Q: A tryptophan sits on a helix at the binding site of this target, an HTH hxlR-type domain-containing protein from Alphaproteobacteria. Its partner here is a 75-residue minibinder.

Target: MVSTPGFDAKMIDCPALVTIQLVSGKWKTRILWHLRHGEAGFGELKRALPGISPKVLTDHLDALVSDGLLKRLERKEKNVVRSAYDYSDYGRTLIPVLDALGNWGLSHRA

Starting binder: SPARELLDALRNLVEHATNIRVGVEIAHEIIMAVFGPDDPEMRRLRRELREALENGDLARAQETMLRIIEHVRNQ

Predicted complex (target, then binder):
């Protein structure tokens, strides 16, 4: 297994997440995993992904929207308009896949 | 079982694909990463899948990917 450079191993704590990183890329998988808990804005996503640059996060979010997995939302809070991201209707069919991969990883750790 | 759960989820992802190419490519990569099948029938199905994708025949790509999932389930 080729090790994944440039991240804190305590932030990557599940063998299933390592497998997902090989399939869909390091940052895309972590974005999708975080969004399982509900929509999130750019700032929240950046904080959840230590080490990601703003440009890399933007590029990955744009790609996930273009692929039809996420949708971009506009949220107004007082006088500030910020982007938020959530699964598209189709993208939600990926959630059971992610859950199943997690379960697969747990089964193979024993 | 975790394997059956994963295969059922992948079937659903492919069957309901709004972006067929994305759904097929995700399912294929996961199948190869997790199960790694390499029997003669799998090689034939993967060749057929590659041809369908190259030709832009997304309906055939979708159908072929569903056959790949079923093939892995039956092993």
């Amino acid at each position: 297994m080729v090790s994944t450079p440039g991240f804190d191993a305590k932030m990557i704590d599940c063998p299933a997440l390592v497998t997902i990183q090989l399939v869909s890329g390091k940052w895309k998988t972590r974005i999708l995993w975080h969004l399982r808990h509900g929509e999130a804005g750019f700032g929240e996503l950046k904080r959840a992904l230590p080490g990601i640059s703003p440009k890399v996060l933007t590029d990955h979010l744009d790609a996930l929207v273009s692929d039809g997995l996420l949708k971009r939302l506009e949220r107004k809070e007082k006088n500030v308009v910020r982007s938020a991201y959530d699964y598209s209707d189709y993208g939600r069919t990926l959630i059971p896949v992610l859950d199943a991969l997690g379960n697969w990883g747990l089964s193979h750790r024993a | 079982s975790p394997a059956r759960e994963l295969l059922d989820a992948l079937r659903n992802l492919v069957e309901h694909a709004t972006n067929i190419r994305v759904g097929v490519e995700i399912a294929h990569e996961i199948i190869m990463a997790v199960f790694g099948p390499d029997d003669p029938e799998m090689r034939r199905l993967r060749r057929e899948l590659r041809e369908a994708l190259e030709n832009g025949d997304l309906a055939r790509a979708q159908e072929t990917m569903l056959r790949i999932i079923e093939h892995v389930r039956n092993q």

What kind of evidence is there?

A: All structures and binding outcomes here are computed, not measured. Mutations are in the binder, and the residues they contact belong to the target.

Q: The first variant pairs E5->H in helix 1 with E29->F in helix 2. E5 grazes A100 and N103, and E29 grazes V23. What happens?

A: Computed binding drops sharply, and no reliable pose emerges. Two acids give way to rings at once, so neither mutation can be singled out.

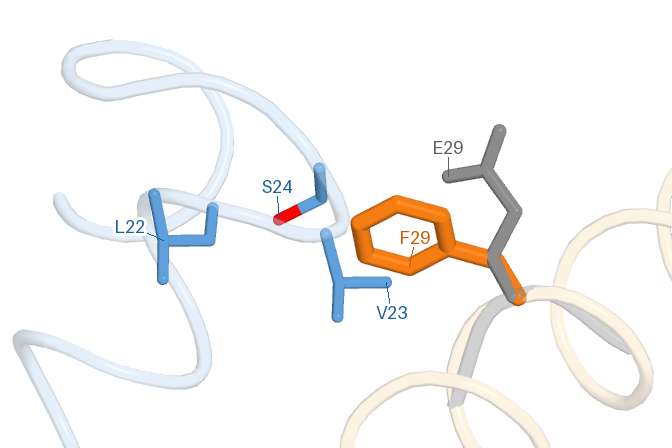
E29->F overlaid near target L22, V23 and S24, with the old side chain gray, the new one orange and target residues blue. In every panel, a dashed line is a polar contact in that particular model; the discussion ignores those that don't recur across predictions.

Q: V22, in binder helix 2, rests against D67 and L69. What about V22->R?

A: It comes out far behind in the prediction, without a trustworthy pose. Arginine could in principle pair with D67, but it may be too long and polar for this spot beside L69.

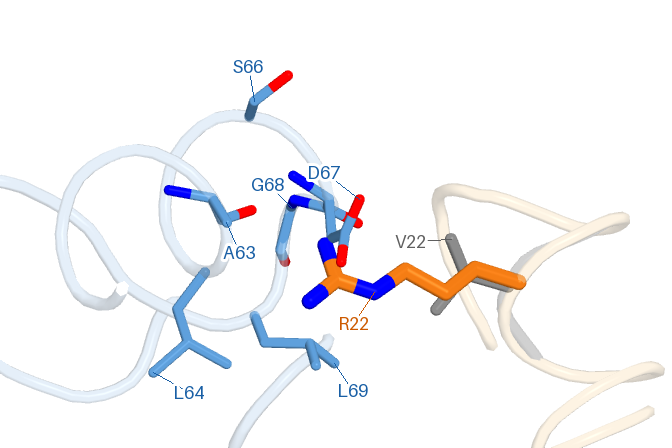
V22->R overlaid near target S66, D67 and L69.

Q: In helix 1, L10 contacts V97, while L13 lies against Y90, T93, L94 and V97 and hydrogen-bonds to Y90 through its backbone. How do L10->Y and L13->M fare together?

A: The variant is predicted to bind much more weakly, and its placement is uncertain. Tyrosine may crowd V97, or flexible methionine may fit less snugly.

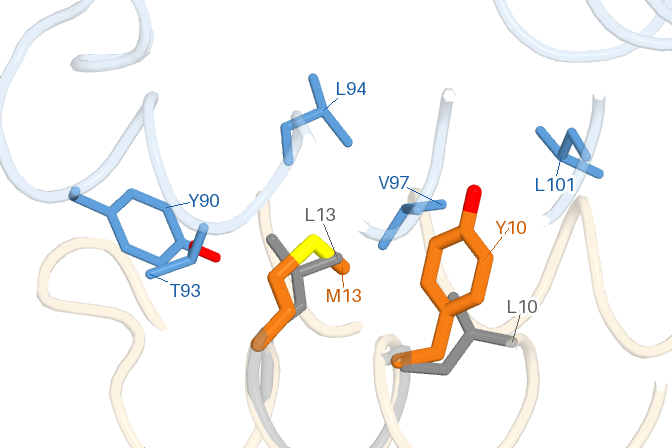
L10->Y and L13->M overlaid near target Y90, L94 and V97.

Q: L6, also in helix 1, nestles against A100 and L101. And L6->F?

A: It underperforms badly in silico, with no dependable pose. Both side chains are hydrophobic, so the ring's size or shape is the likely problem.

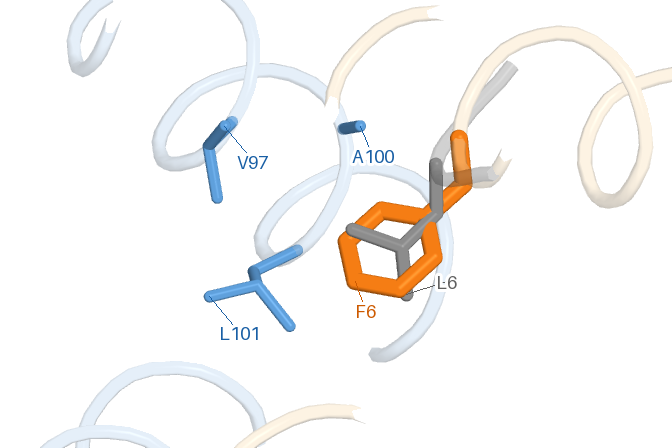
L6->F overlaid near target V97, A100 and L101.

Q: At opposite ends of helix 1, P2 contacts W104 and S107, and H16 brushes Y90. What do P2->N and H16->K do?

A: Computed binding goes up, and this becomes the parent sequence, the base for further mutations. N2 lies against N103 and W104 and hydrogen-bonds to S107, while K16 rests on T93. An amide may suit that partly polar edge, but either mutation could supply the gain.

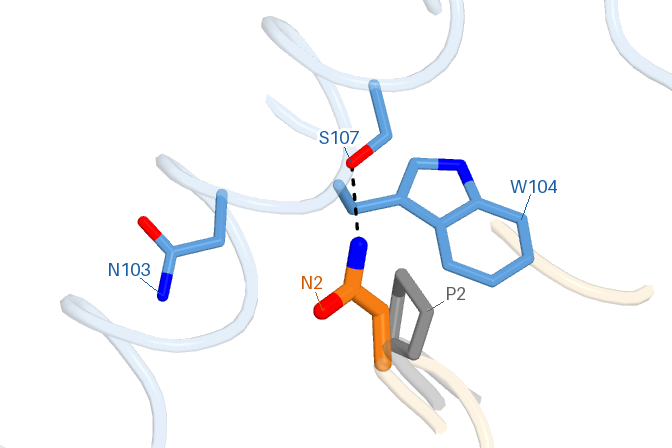
P2->N beside target N103, W104 and S107.

Q: A3, in helix 1, sits against W104, and T18, in the following loop, skims Y90. What of A3->E with T18->I?

A: The pair is inferior by the score. I18 makes fuller contact with Y90, but E3 only grazes W104. A charge may suit the tryptophan face poorly, though the isoleucine could also be responsible.

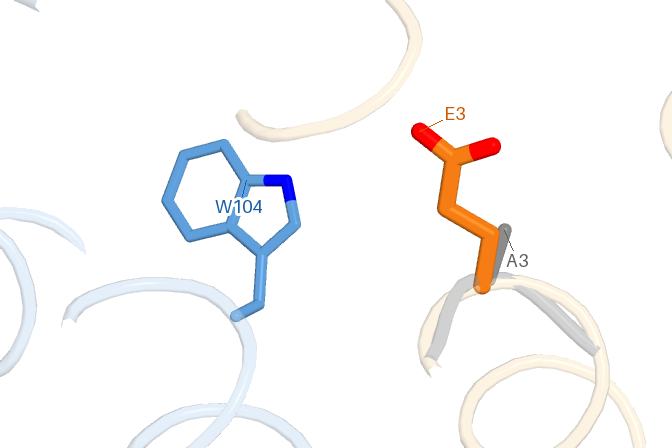
A3->E beside target W104.

Q: In the parent sequence, L13 contacts Y90, T93 and L94. How does L13->F compare?

A: It is predicted to bind more tightly and is carried forward. F13 keeps those contacts and the backbone hydrogen bond to Y90, and it reaches L69, which binder V22 stops touching. The ring probably fills this largely hydrophobic patch more completely.

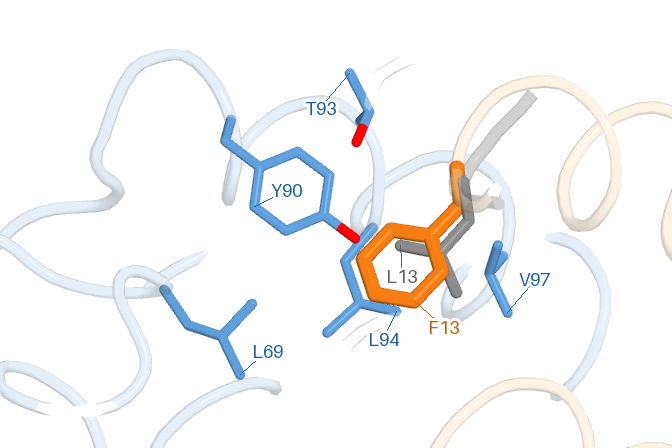
L13->F among target L69, Y90, T93 and L94.

Q: A9, in helix 1, faces P96 and V97 at close range. What follows from A9->K?

A: Computed binding falls steeply, and no convincing pose remains. The helices likely approach too closely here for a long, charged side chain.

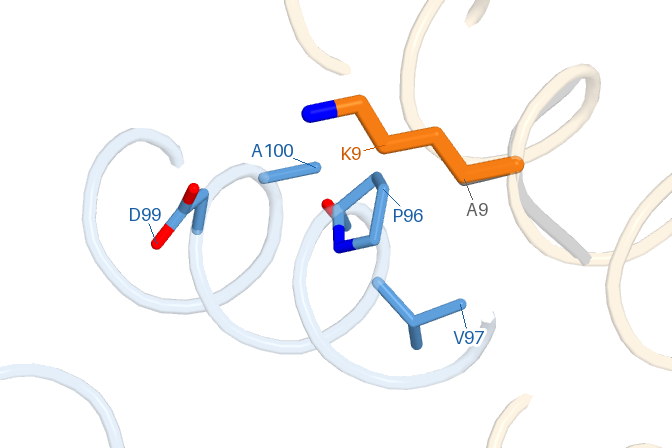
A9->K overlaid near target P96, V97 and A100.

Q: L6 now touches V97, A100 and L101, and F13 spans L69, Y90, T93 and L94. What about L6->W with F13->V?

A: The variant is far inferior by the score and cannot be placed reliably. Tryptophan may crowd position 6, as phenylalanine seems to, while valine may leave the patch at 13 underfilled.

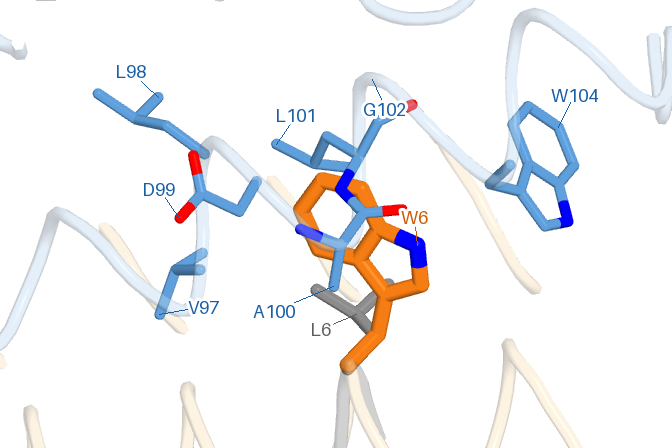
L6->W overlaid near target V97, A100 and L101.

Q: And A9->I with F13->E, replacing the alanine against P96 and V97 and the ring beside L69, Y90 and L94?

A: Together they underperform heavily in silico, leaving the pose undetermined. Isoleucine adds bulk at a close approach, and glutamate puts a charge beside leucines. Either could account for it.

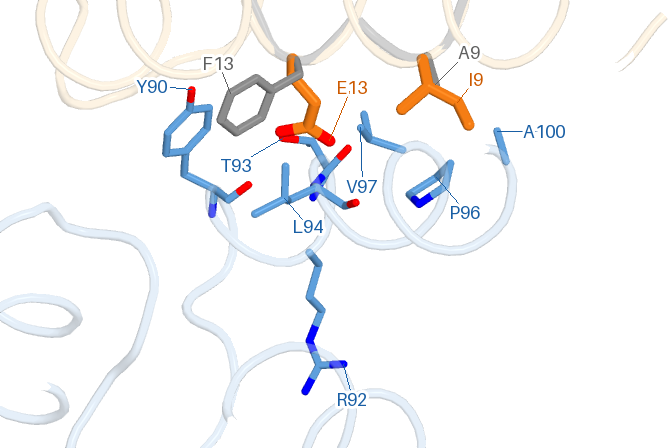
A9->I and F13->E overlaid near target Y90, L94, P96 and V97.

Q: V34, in helix 2, leans on W104. What does V34->A do?

A: Computed binding is about unchanged, and the parent sequence stays. A34 lightly touches I12 and W104, and binder I30 gains contact with target L22. That may compensate, or the valine may simply contribute little.

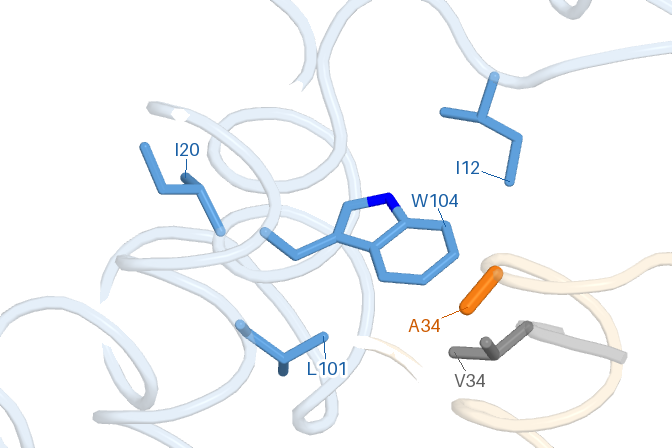
V34->A near target I12 and W104.

Q: How about L10->Q, at the leucine that contacts V97?

A: It is predicted to bind far more weakly. The binder shifts, and Q10 finds no lasting partner on the target. A polar amide is probably a poor substitute for leucine against valine.

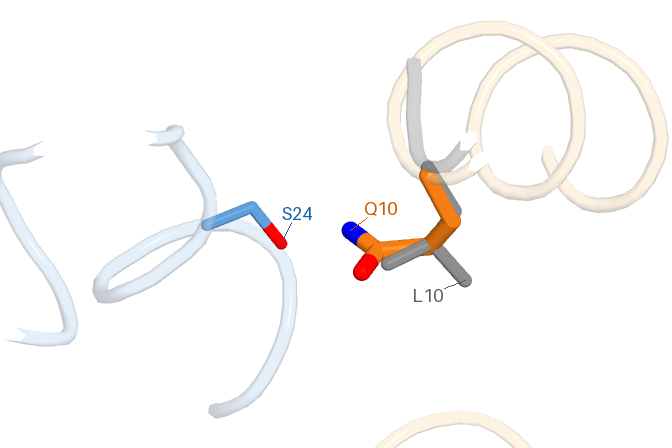
L10->Q in overlaid structures, with target S24.

Q: Binder T18 skims Y90, and I30, in helix 2, rests on L101. What comes of T18->M with I30->W?

A: This variant comes out well behind in the prediction. M18 lies against Y90 and W30 reaches L94, V97, L98 and L101, but the binder moves. The large indole may displace it, although methionine's role is not isolated.

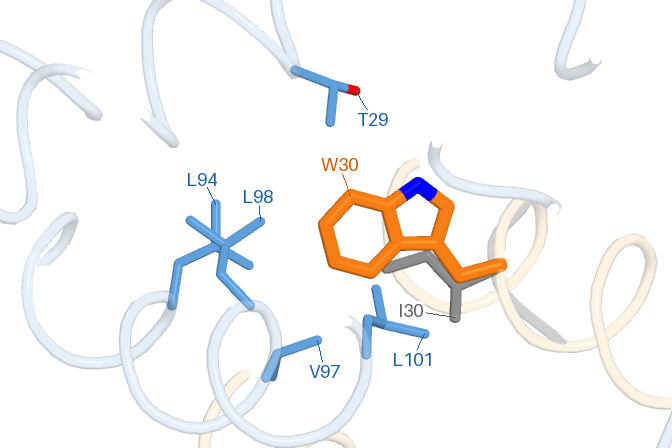
I30->W in overlaid structures, near target L94, V97, L98 and L101.

Q: What about L10->T with T18->Y, changing the leucine on V97 and the threonine that brushes Y90?

A: Computed binding goes down a long way. T10 scarcely reaches V97, and although Y18 contacts Y90, binder F13 loses its backbone hydrogen bond to that tyrosine. Both losses plausibly matter.

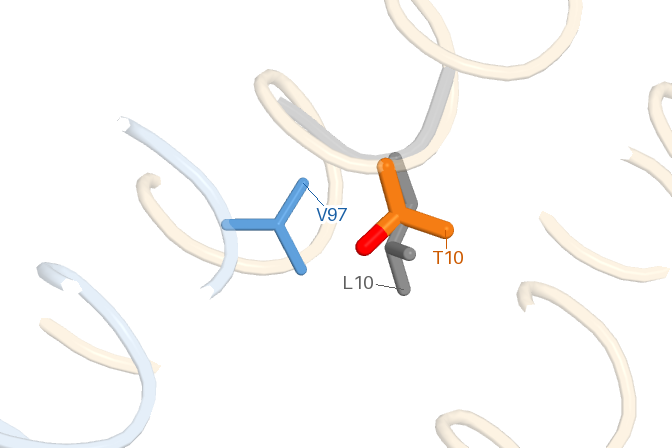
L10->T in overlaid structures, beside target V97.

Q: And L6->A, where leucine meets V97, A100 and L101?

A: It underperforms in silico, though less severely than the aromatic variants there. A6 only grazes A100 and L101, and the pose shifts: binder V34 gains L101, while binder N19 loses its hydrogen bond to the D67 backbone. Alanine seems too small to hold the helix in place.

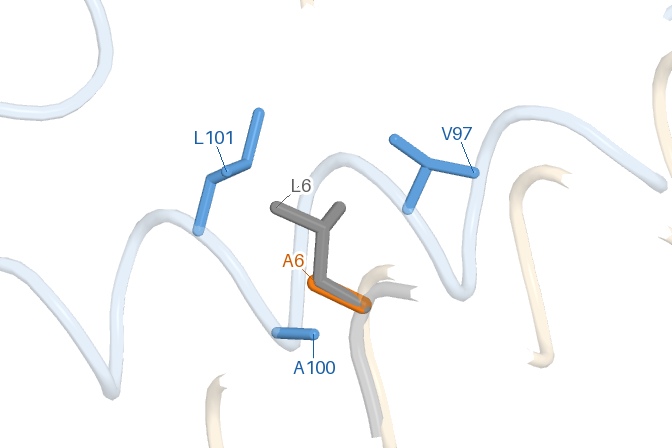
L6->A beside target V97, A100 and L101.

Q: What does T18->L do alone, given threonine's light contact with Y90?

A: It is markedly inferior by the score. L18 settles against Y90, but the backbone hydrogen bond from binder F13 disappears, as in the T18->Y variant. A larger residue may disturb the geometry around Y90, which would fit every variant at 18 falling behind.

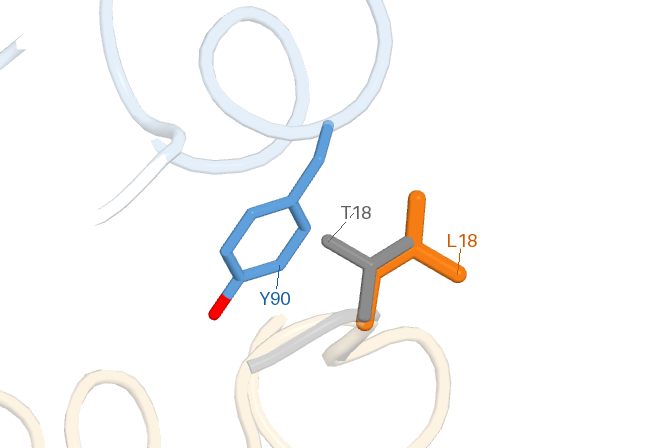
T18->L beside target Y90.

Q: In helix 2, E25 has no persistent target contact and V34 touches W104. How do E25->L and V34->A fare?

A: They come out level with the parent sequence in the prediction and are not kept. The pose shifts, A34 contacts W104, and L25 remains without a steady partner, so the added hydrophobic surface apparently offers little.

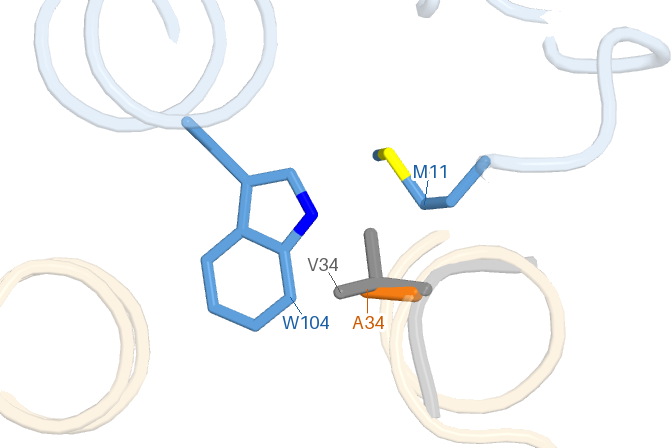
V34->A in overlaid structures, near target M11 and W104.

Q: Which design is best overall?

A: The one carrying P2->N, L13->F and H16->K. It is predicted to bind much more tightly than the starting binder, with a confidently modelled interface.

Final binder: SNARELLDALRNFVEKATNIRVGVEIAHEIIMAVFGPDDPEMRRLRRELREALENGDLARAQETMLRIIEHVRNQ

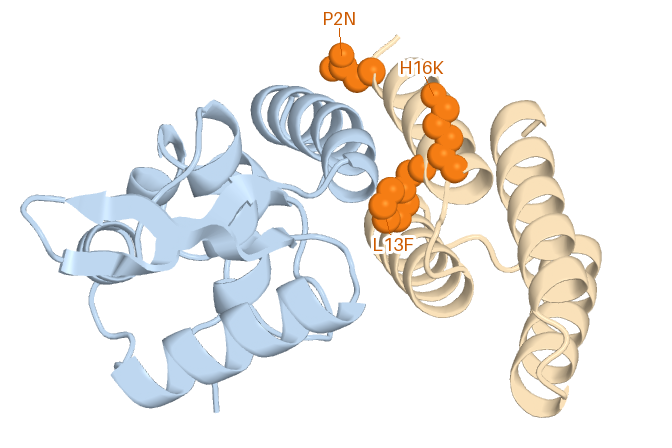
The final complex, target pale blue and binder pale orange, with P2->N, L13->F and H16->K as orange spheres.

Q: What does this target want from a binder?

A: The predictions favor a closely fitted hydrophobic face on binder helix 1, laid along the target helix from Y90 to W104. That means leucine at 6 against V97, A100 and L101, a small alanine at 9 against P96 and V97, leucine at 10 against V97, and phenylalanine at 13 among L69, Y90, T93 and L94. N2 beside N103 and W104 and K16 on T93 are favored as a pair.

They also favor preserving the hydrogen bonds from the binder's F13 backbone to Y90 and from its N19 to the D67 backbone. In helix 2, V22 by D67 and I30 on L101 are best left alone, while position 34 accepts valine or alanine.

The changes to avoid, by these predictions, are rings or alanine at 6, long side chains at 9, polar ones at 10, larger hydrophobic ones at 18 and arginine at 22. Extra contacts do not by themselves raise computed binding, and here they can come with a shifted pose or a lost hydrogen bond.